User: The target is an Asp23/Gls24 family envelope stress response protein from Chloroflexota: MNTVNNHTAIGKPAGRVLIAPRAIASIAAAAALQTDGVAGLTDPQGPPFVLPPGEARRGVDVHVHQNDLAVDVHLIVQTGRSIADVARAAQSAVRAALSFTLDLPEPTVNIRVQGVGGR

The starting design is a 92-residue minibinder: DEEEARKILKRIKEISKRLEKKAKNPSFSFAQIIESILKEEPFEFPEVDLSDKENVKDLFELARLIMKLAKLVRKSGGKELEKVLEEAKEEQ

Computed backbone of the complex, before any changes:
Amino acid sequence: MNTVNNHTAIGKPAGRVLIAPRAIASIAAAAALQTDGVAGLTDPQGPPFVLPPGEARRGVDVHVHQNDLAVDVHLIVQTGRSIADVARAAQSAVRAALSFTLDLPEPTVNIRVQGVGGR
Amino acid sequence: DEEEARKILKRIKEISKRLEKKAKNPSFSFAQIIESILKEEPFEFPEVDLSDKENVKDLFELARLIMKLAKLVRKSGGKELEKVLEEAKEEQ
Repeated sequence: MNTVNNHTAIGKPAGRVLIAPRAIASIAAAAALQTDGVAGLTDPQGPPFVLPPGEARRGVDVHVHQNDLAVDVHLIVQTGRSIADVARAAQSAVRAALSFTLDLPEPTVNIRVQGVGGR
Repeated sequence: DEEEARKILKRIKEISKRLEKKAKNPSFSFAQIIESILKEEPFEFPEVDLSDKENVKDLFELARLIMKLAKLVRKSGGKELEKVLEEAKEEQ
């Protein structure tokens, strides 16, 4: 079960603003959804259905350990696309979005393909 | 620095107002963003359609601007810019 309202913050030992894990999940989900070949995200705790776009952050698990960020993104890949190529592209996009928006050097991004489907 | 903060706040307000109309979570607002910065509390992101390219563009810009404003407030020691943020919160 994901902790949504965690007090833990990334890279801000004396920071005045805390970035919630839910906000991090939204950034990752947005980057994944904008990746060519991704049909959608899916909730790892439920059936492998494509989540509604407004709930896509539920397909992202966020793990904060001291000053390290790791995210797990659960994807459904479009039918007819290379799973490996799409996963690689999604990983790169999510990593770039998190690094850029959160000013983090190297967030860990794991892509977990849960199925194939959608358009 | 106060001029820069006001410019960032104006842009955050524009983006957040656009997203407020689309968000499924009623607690998301410009005022909530400002309050989170002032109290150093986690802020909520708007729950919007993340497949919509315009929403994603707005979300990424919003995140960058919030981070930039938070850094600016911290760098300044906070007091002068805290007044600016309080004024912005009260103005809608």

Where do they meet?

Expert: Every structure and outcome here comes from computational prediction, and none from measurement. The binder covers a largely nonpolar helical surface around target A23, I27 and A30. A long binder loop lays F43 against target V17 and I19, F45 against A23, S26 and I27, and L50 against A29 and A30. The binder's third helix adds F60, which spans the space between target I27 and T101. Salt bridges involve target R16, R22, E55, R57 and D103.

User: Call the best design so far the parent. The first trial is L50->R. This loop leucine rests on target A29 and A30, and its backbone hydrogen-bonds to Q34 and P53. What happens?

Expert: The edit is predicted to be very harmful, so the parent stays. The variant cannot be placed reliably on the target, leaving its contacts unknown. A long, charged side chain probably suits this small nonpolar patch poorly.

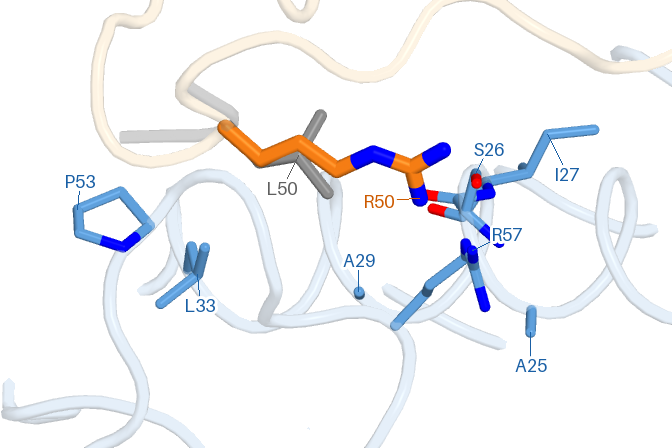
L50->R laid onto the parent's pose, with the old side chain gray, the new one orange, and target residues including A29, L33 and P53 blue. Throughout, dashed lines are the polar contacts of just the one model drawn; some don't hold up in repeat predictions, and the text doesn't count them.

User: What about R64->Y, in the third helix, where arginine lies against target F100?

Expert: It is predicted to be harmless, with no gain, and is not kept. Tyrosine also lies against F100, suggesting that a ring can stand in for arginine's hydrocarbon stem.

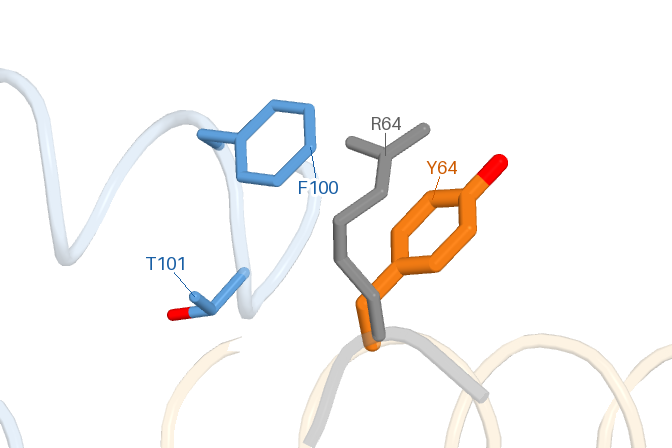
R64->Y beside target F100 and T101.

User: Binder E47, in the loop, forms a salt bridge with target R57. How does E47->T fare?

Expert: The modelled interaction is about the same, and the parent stays. Threonine gives up the bridge and only grazes target G54 and R57, while binder F43 gains a backbone hydrogen bond to target A20. The bridge may contribute little, or the new bond may offset its loss.

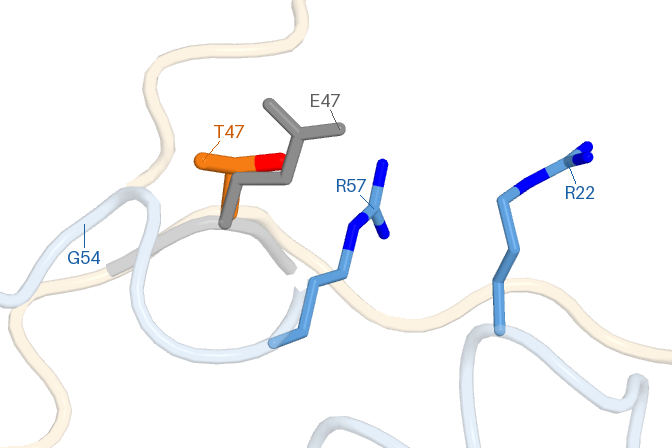
E47->T with target R22, G54 and R57.

User: Next is F60->L in the third helix. The ring touches target I27, A30, A31, A97 and T101.

Expert: The modelled interaction gets weaker, so F60 remains. Leucine merely brushes target I27 and T101. It is still hydrophobic, but seems too small to span the space between the two target helices.

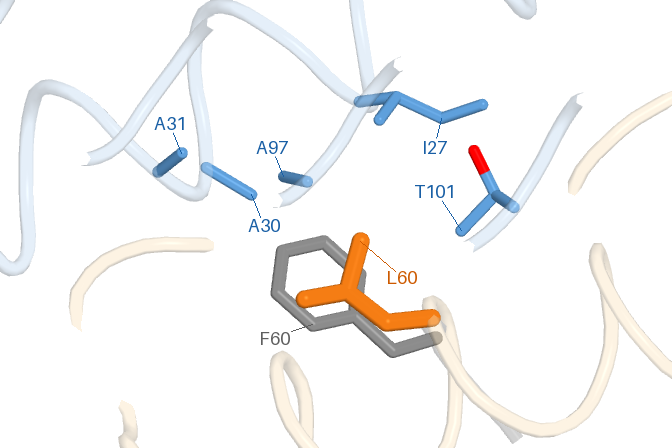
F60->L among target I27, A30, A31, A97 and T101.

User: And F28->W? This binder loop residue has no lasting contact with the target.

Expert: The modelled interaction gets much stronger, and this variant becomes the parent. Tryptophan makes no lasting contact either. Elsewhere, binder F43 gains the backbone hydrogen bond to target A20, binder E47 settles against target R57, and binder M67 shifts from target I19 to V17. The larger ring might adjust the binder's own fold, but the F43 and M67 changes also appear in trials with no benefit, so the contacts do not explain the gain.

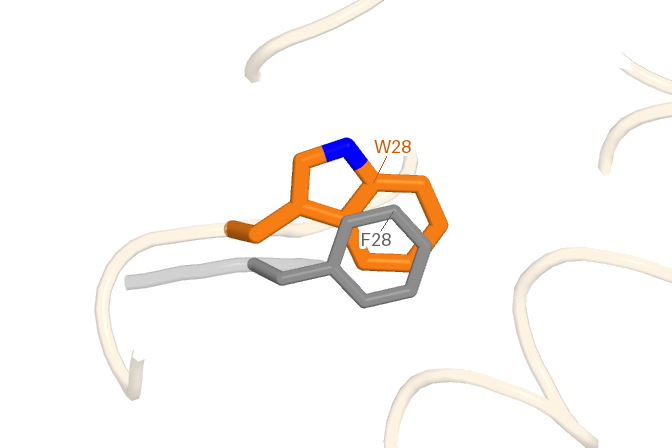
F28->W, with no target residue near enough to draw.

User: With W28 in place, loop residue F45 sits on target A23 and I27. What does F45->N do?

Expert: It is predicted to be harmful and is dropped. Asparagine still touches target A23 and hydrogen-bonds to its backbone, but no longer reaches I27. The polar bond apparently cannot repay the lost nonpolar coverage.

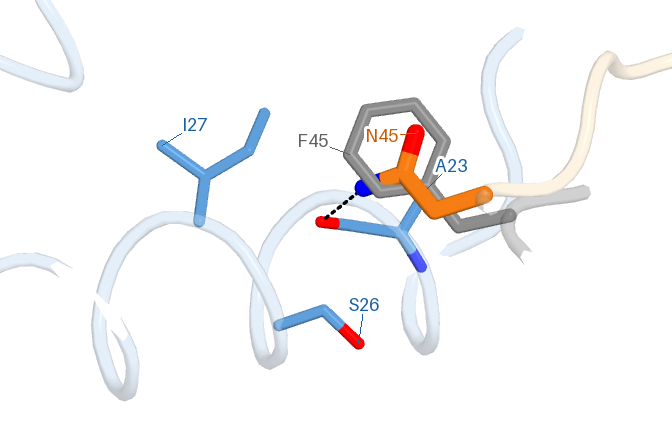
F45->N beside target A23, S26 and I27.

User: Q32->K changes a residue in the binder's second helix that makes no consistent target contact. What follows?

Expert: The modelled interaction hardly changes, and the parent stays. Lysine also remains clear of the target, so its charge probably finds no partner there.

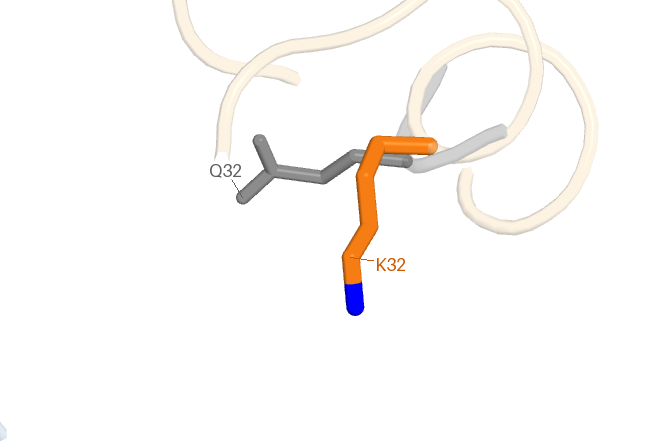
Q32->K, with no target residue within drawing range.

User: How about D49->V, where the loop aspartate leans on target P53?

Expert: This edit is predicted to be harmless, though no improvement, and is not carried forward. Valine only skims P53, which suggests that this parent can tolerate a looser contact there.

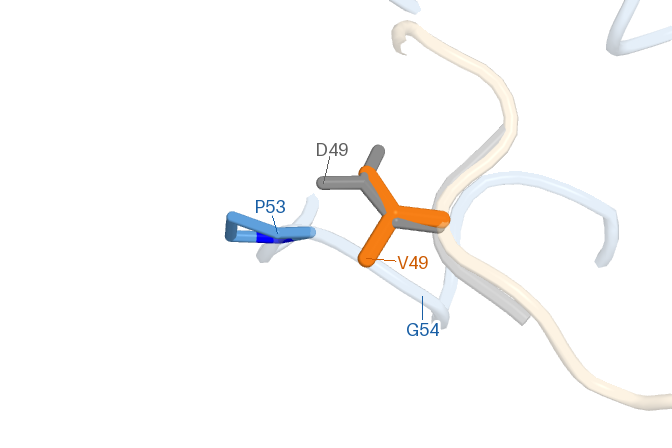
D49->V near target P53 and G54.

User: Loop residue E44 makes a salt bridge with target R22. What comes of E44->W?

Expert: It is predicted to be helpful, and the parent now carries W28 and W44. Tryptophan lies against target R22, where a broad ring can plausibly cover the arginine's stem or attract its positive charge. Binder F43 also gains contact with target L18 and L102, and binder L59 with target I27, so part of the benefit may come from a closer fit nearby.

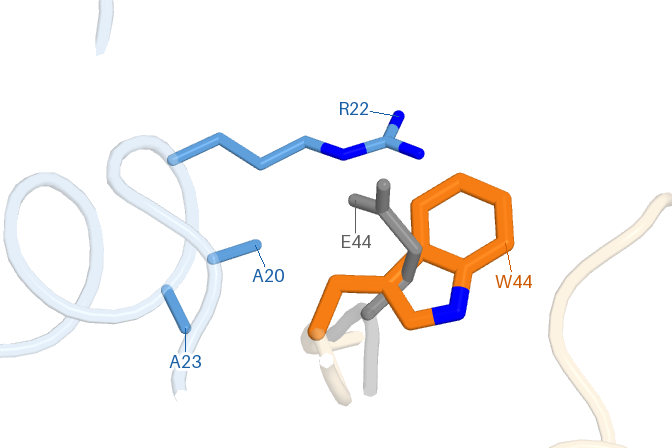
E44->W with target A20, R22 and A23.

User: In this parent, loop residue E40 touches target G15. What does E40->Y give?

Expert: The modelled interaction stays about level, so E40 is retained. Tyrosine makes only glancing contact with target L18, and seems to find no surface to bury its ring against.

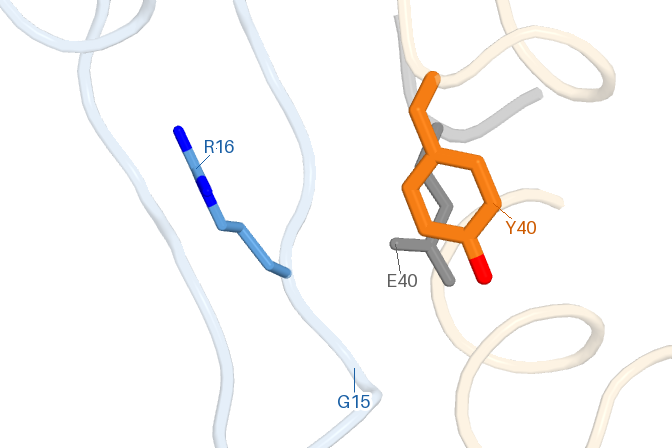
E40->Y near target G15 and R16.

User: Next is A70->I, in the third helix, where alanine meets target V17.

Expert: The swap is predicted to be harmless, but it does not replace the parent. Isoleucine holds no stable target contact, binder F43 leaves target V17, and binder R74 leaves target G15. These contacts at the edge of the site appear to matter little.

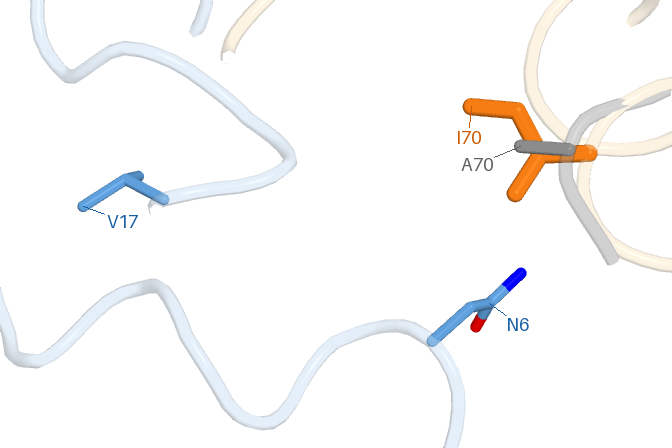
A70->I with target N6 and V17.

User: What about L50->I? The leucine still sits on target A29 and A30, with backbone hydrogen bonds to Q34 and P53.

Expert: The modelled interaction gets much weaker, and leucine stays. Isoleucine touches target A29, A30 and L33, but the backbone bonds disappear, as does binder W44's contact with target R22. Isoleucine branches next to the backbone, which may distort the loop. Together with the arginine result, this suggests the position needs leucine's shape as well as its nonpolar character.

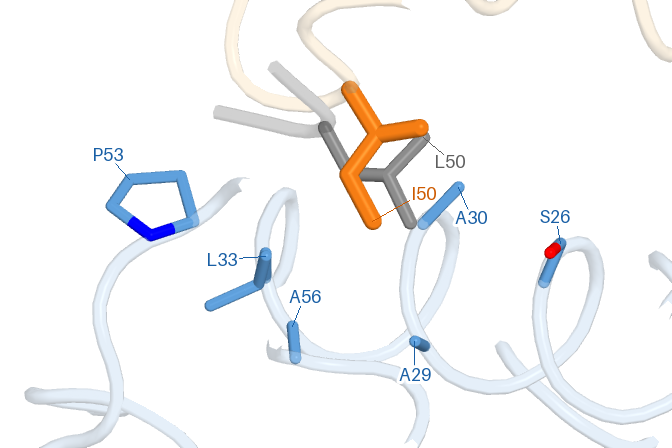
L50->I among target A29, A30, L33 and P53.

User: D49->V comes up again, now on the parent containing W44. The aspartate still leans on target P53. What is the result?

Expert: Here it is predicted to be harmful and is discarded. Valine keeps the P53 contact, but binder F43 loses target L18 and L102, and binder F45 loses target S26, despite new contacts elsewhere along the loop. The edit may undo some of the fit that arrives with W44, which would explain why the earlier parent tolerates it.

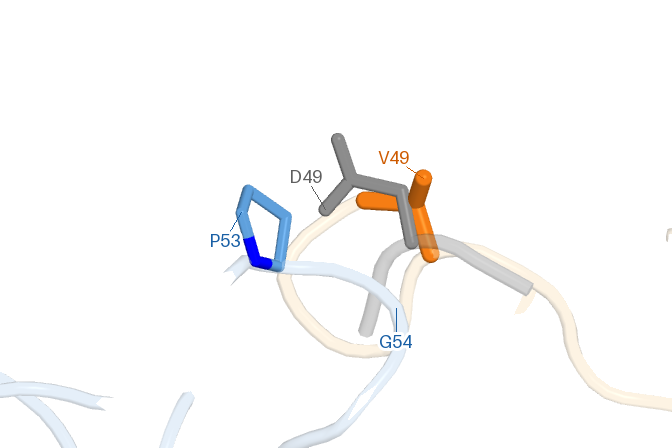
D49->V beside target P53 and G54.

User: Binder K53, in the third helix, just grazes target Q34. How does K53->Y do?

Expert: The modelled interaction weakens, so the parent stands. Tyrosine makes fuller contact with Q34, but binder F43, F45 and M67 lose their respective contacts with target L102, S26 and I19. Making room for the ring may shift the binder away from more useful surfaces.

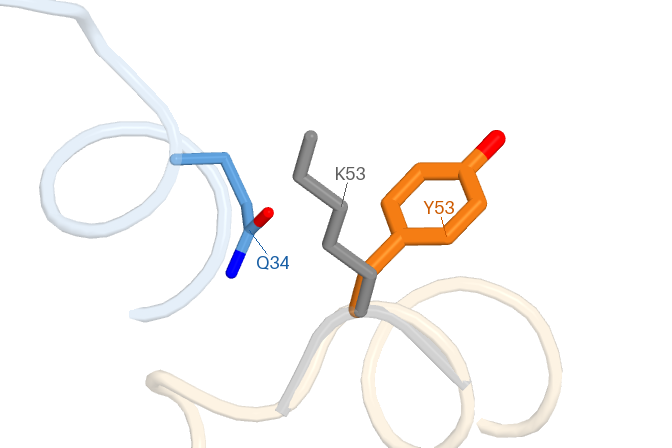
K53->Y next to target Q34.

User: And R64->G? The arginine now lies against target F100 and T101.

Expert: That edit is predicted to be harmful and is left behind. Glycine scarcely reaches T101 and leaves F100 uncovered, and binder F43 loses target L102. Since tyrosine is tolerated here, the likely need is enough bulk to cover F100, with or without charge. Glycine may also loosen the helix.

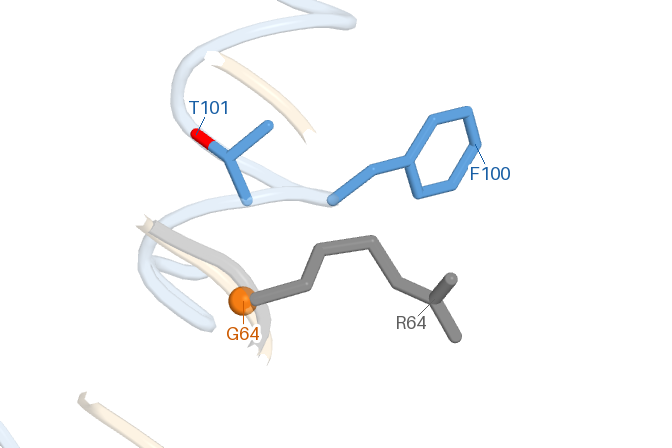
R64->G beside target F100 and T101.

User: What does E40->T do to the loop glutamate touching target G15?

Expert: The modelled interaction is essentially unchanged, as is the parent. Threonine rests against target L18 instead. With glutamate, tyrosine and threonine faring alike, this position seems permissive.

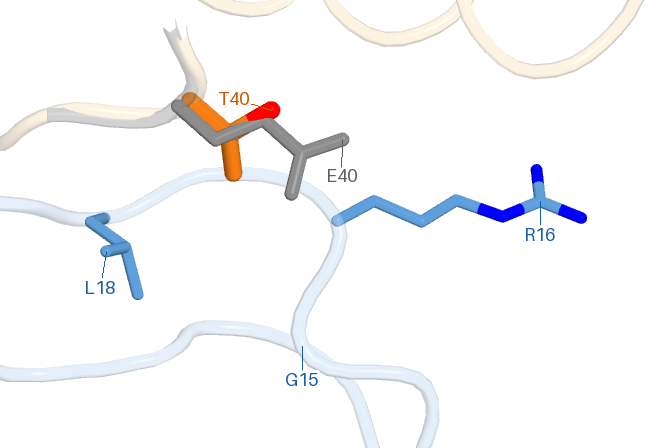
E40->T with target G15, R16 and L18.

User: Binder A63, in the third helix, lightly brushes target I27, T101 and L102. What happens with A63->L?

Expert: It is predicted to be very harmful, and alanine stays. Leucine presses against target I27 and T101, while binder F43, F45 and L59 lose target L102, S26 and I27, respectively. The larger side chain probably acts as a wedge in an already close fit.

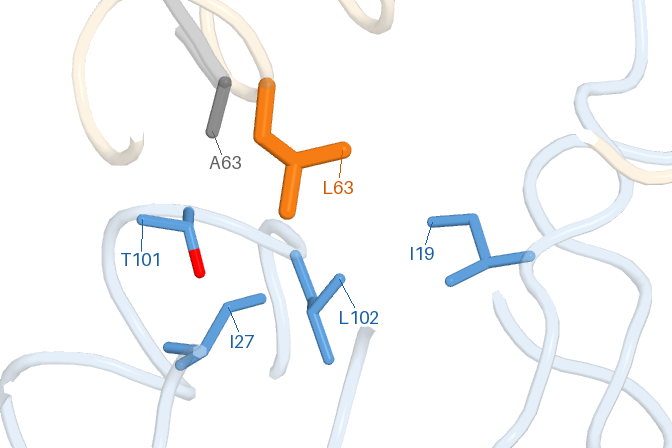
A63->L among target I19, I27, T101 and L102.

User: Which design comes out best overall?

Expert: The one carrying F28->W + E44->W, whose modelled interaction is much stronger than the starting design's: DEEEARKILKRIKEISKRLEKKAKNPSWSFAQIIESILKEEPFWFPEVDLSDKENVKDLFELARLIMKLAKLVRKSGGKELEKVLEEAKEEQ

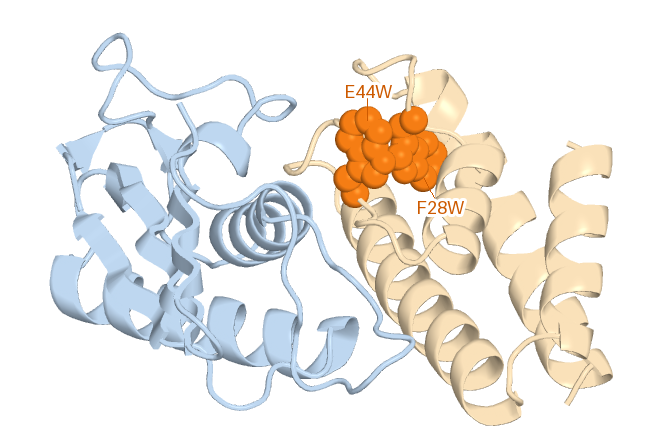
The final complex, with the target pale blue, the binder pale orange, and the side chains from F28->W + E44->W as orange spheres.

User: What does this target want from a binder?

Expert: The predictions favor closely fitted nonpolar side chains over the target's helices: phenylalanine at binder 45 on target A23 and I27, phenylalanine at binder 60 between target I27 and T101, and leucine at binder 50 on target A29 and A30, with its backbone bonded to Q34 and P53. Binder F43, never itself edited, extends the interface through backbone bonds to target L18 and A20.

Around that core, they favor a small residue at binder 63, a substantial one at 64 to cover target F100, and tryptophan at 44 against target R22. Tryptophan at binder 28 brings a large predicted gain, apparently indirectly. Binder positions 32, 40, 47 and 70 tolerate the edits tried.

The predictions argue against arginine or isoleucine at binder 50, shrinking the side chains at 45 and 60, glycine at 64, added bulk at 63, tyrosine at 53, and valine at 49 once W44 is present.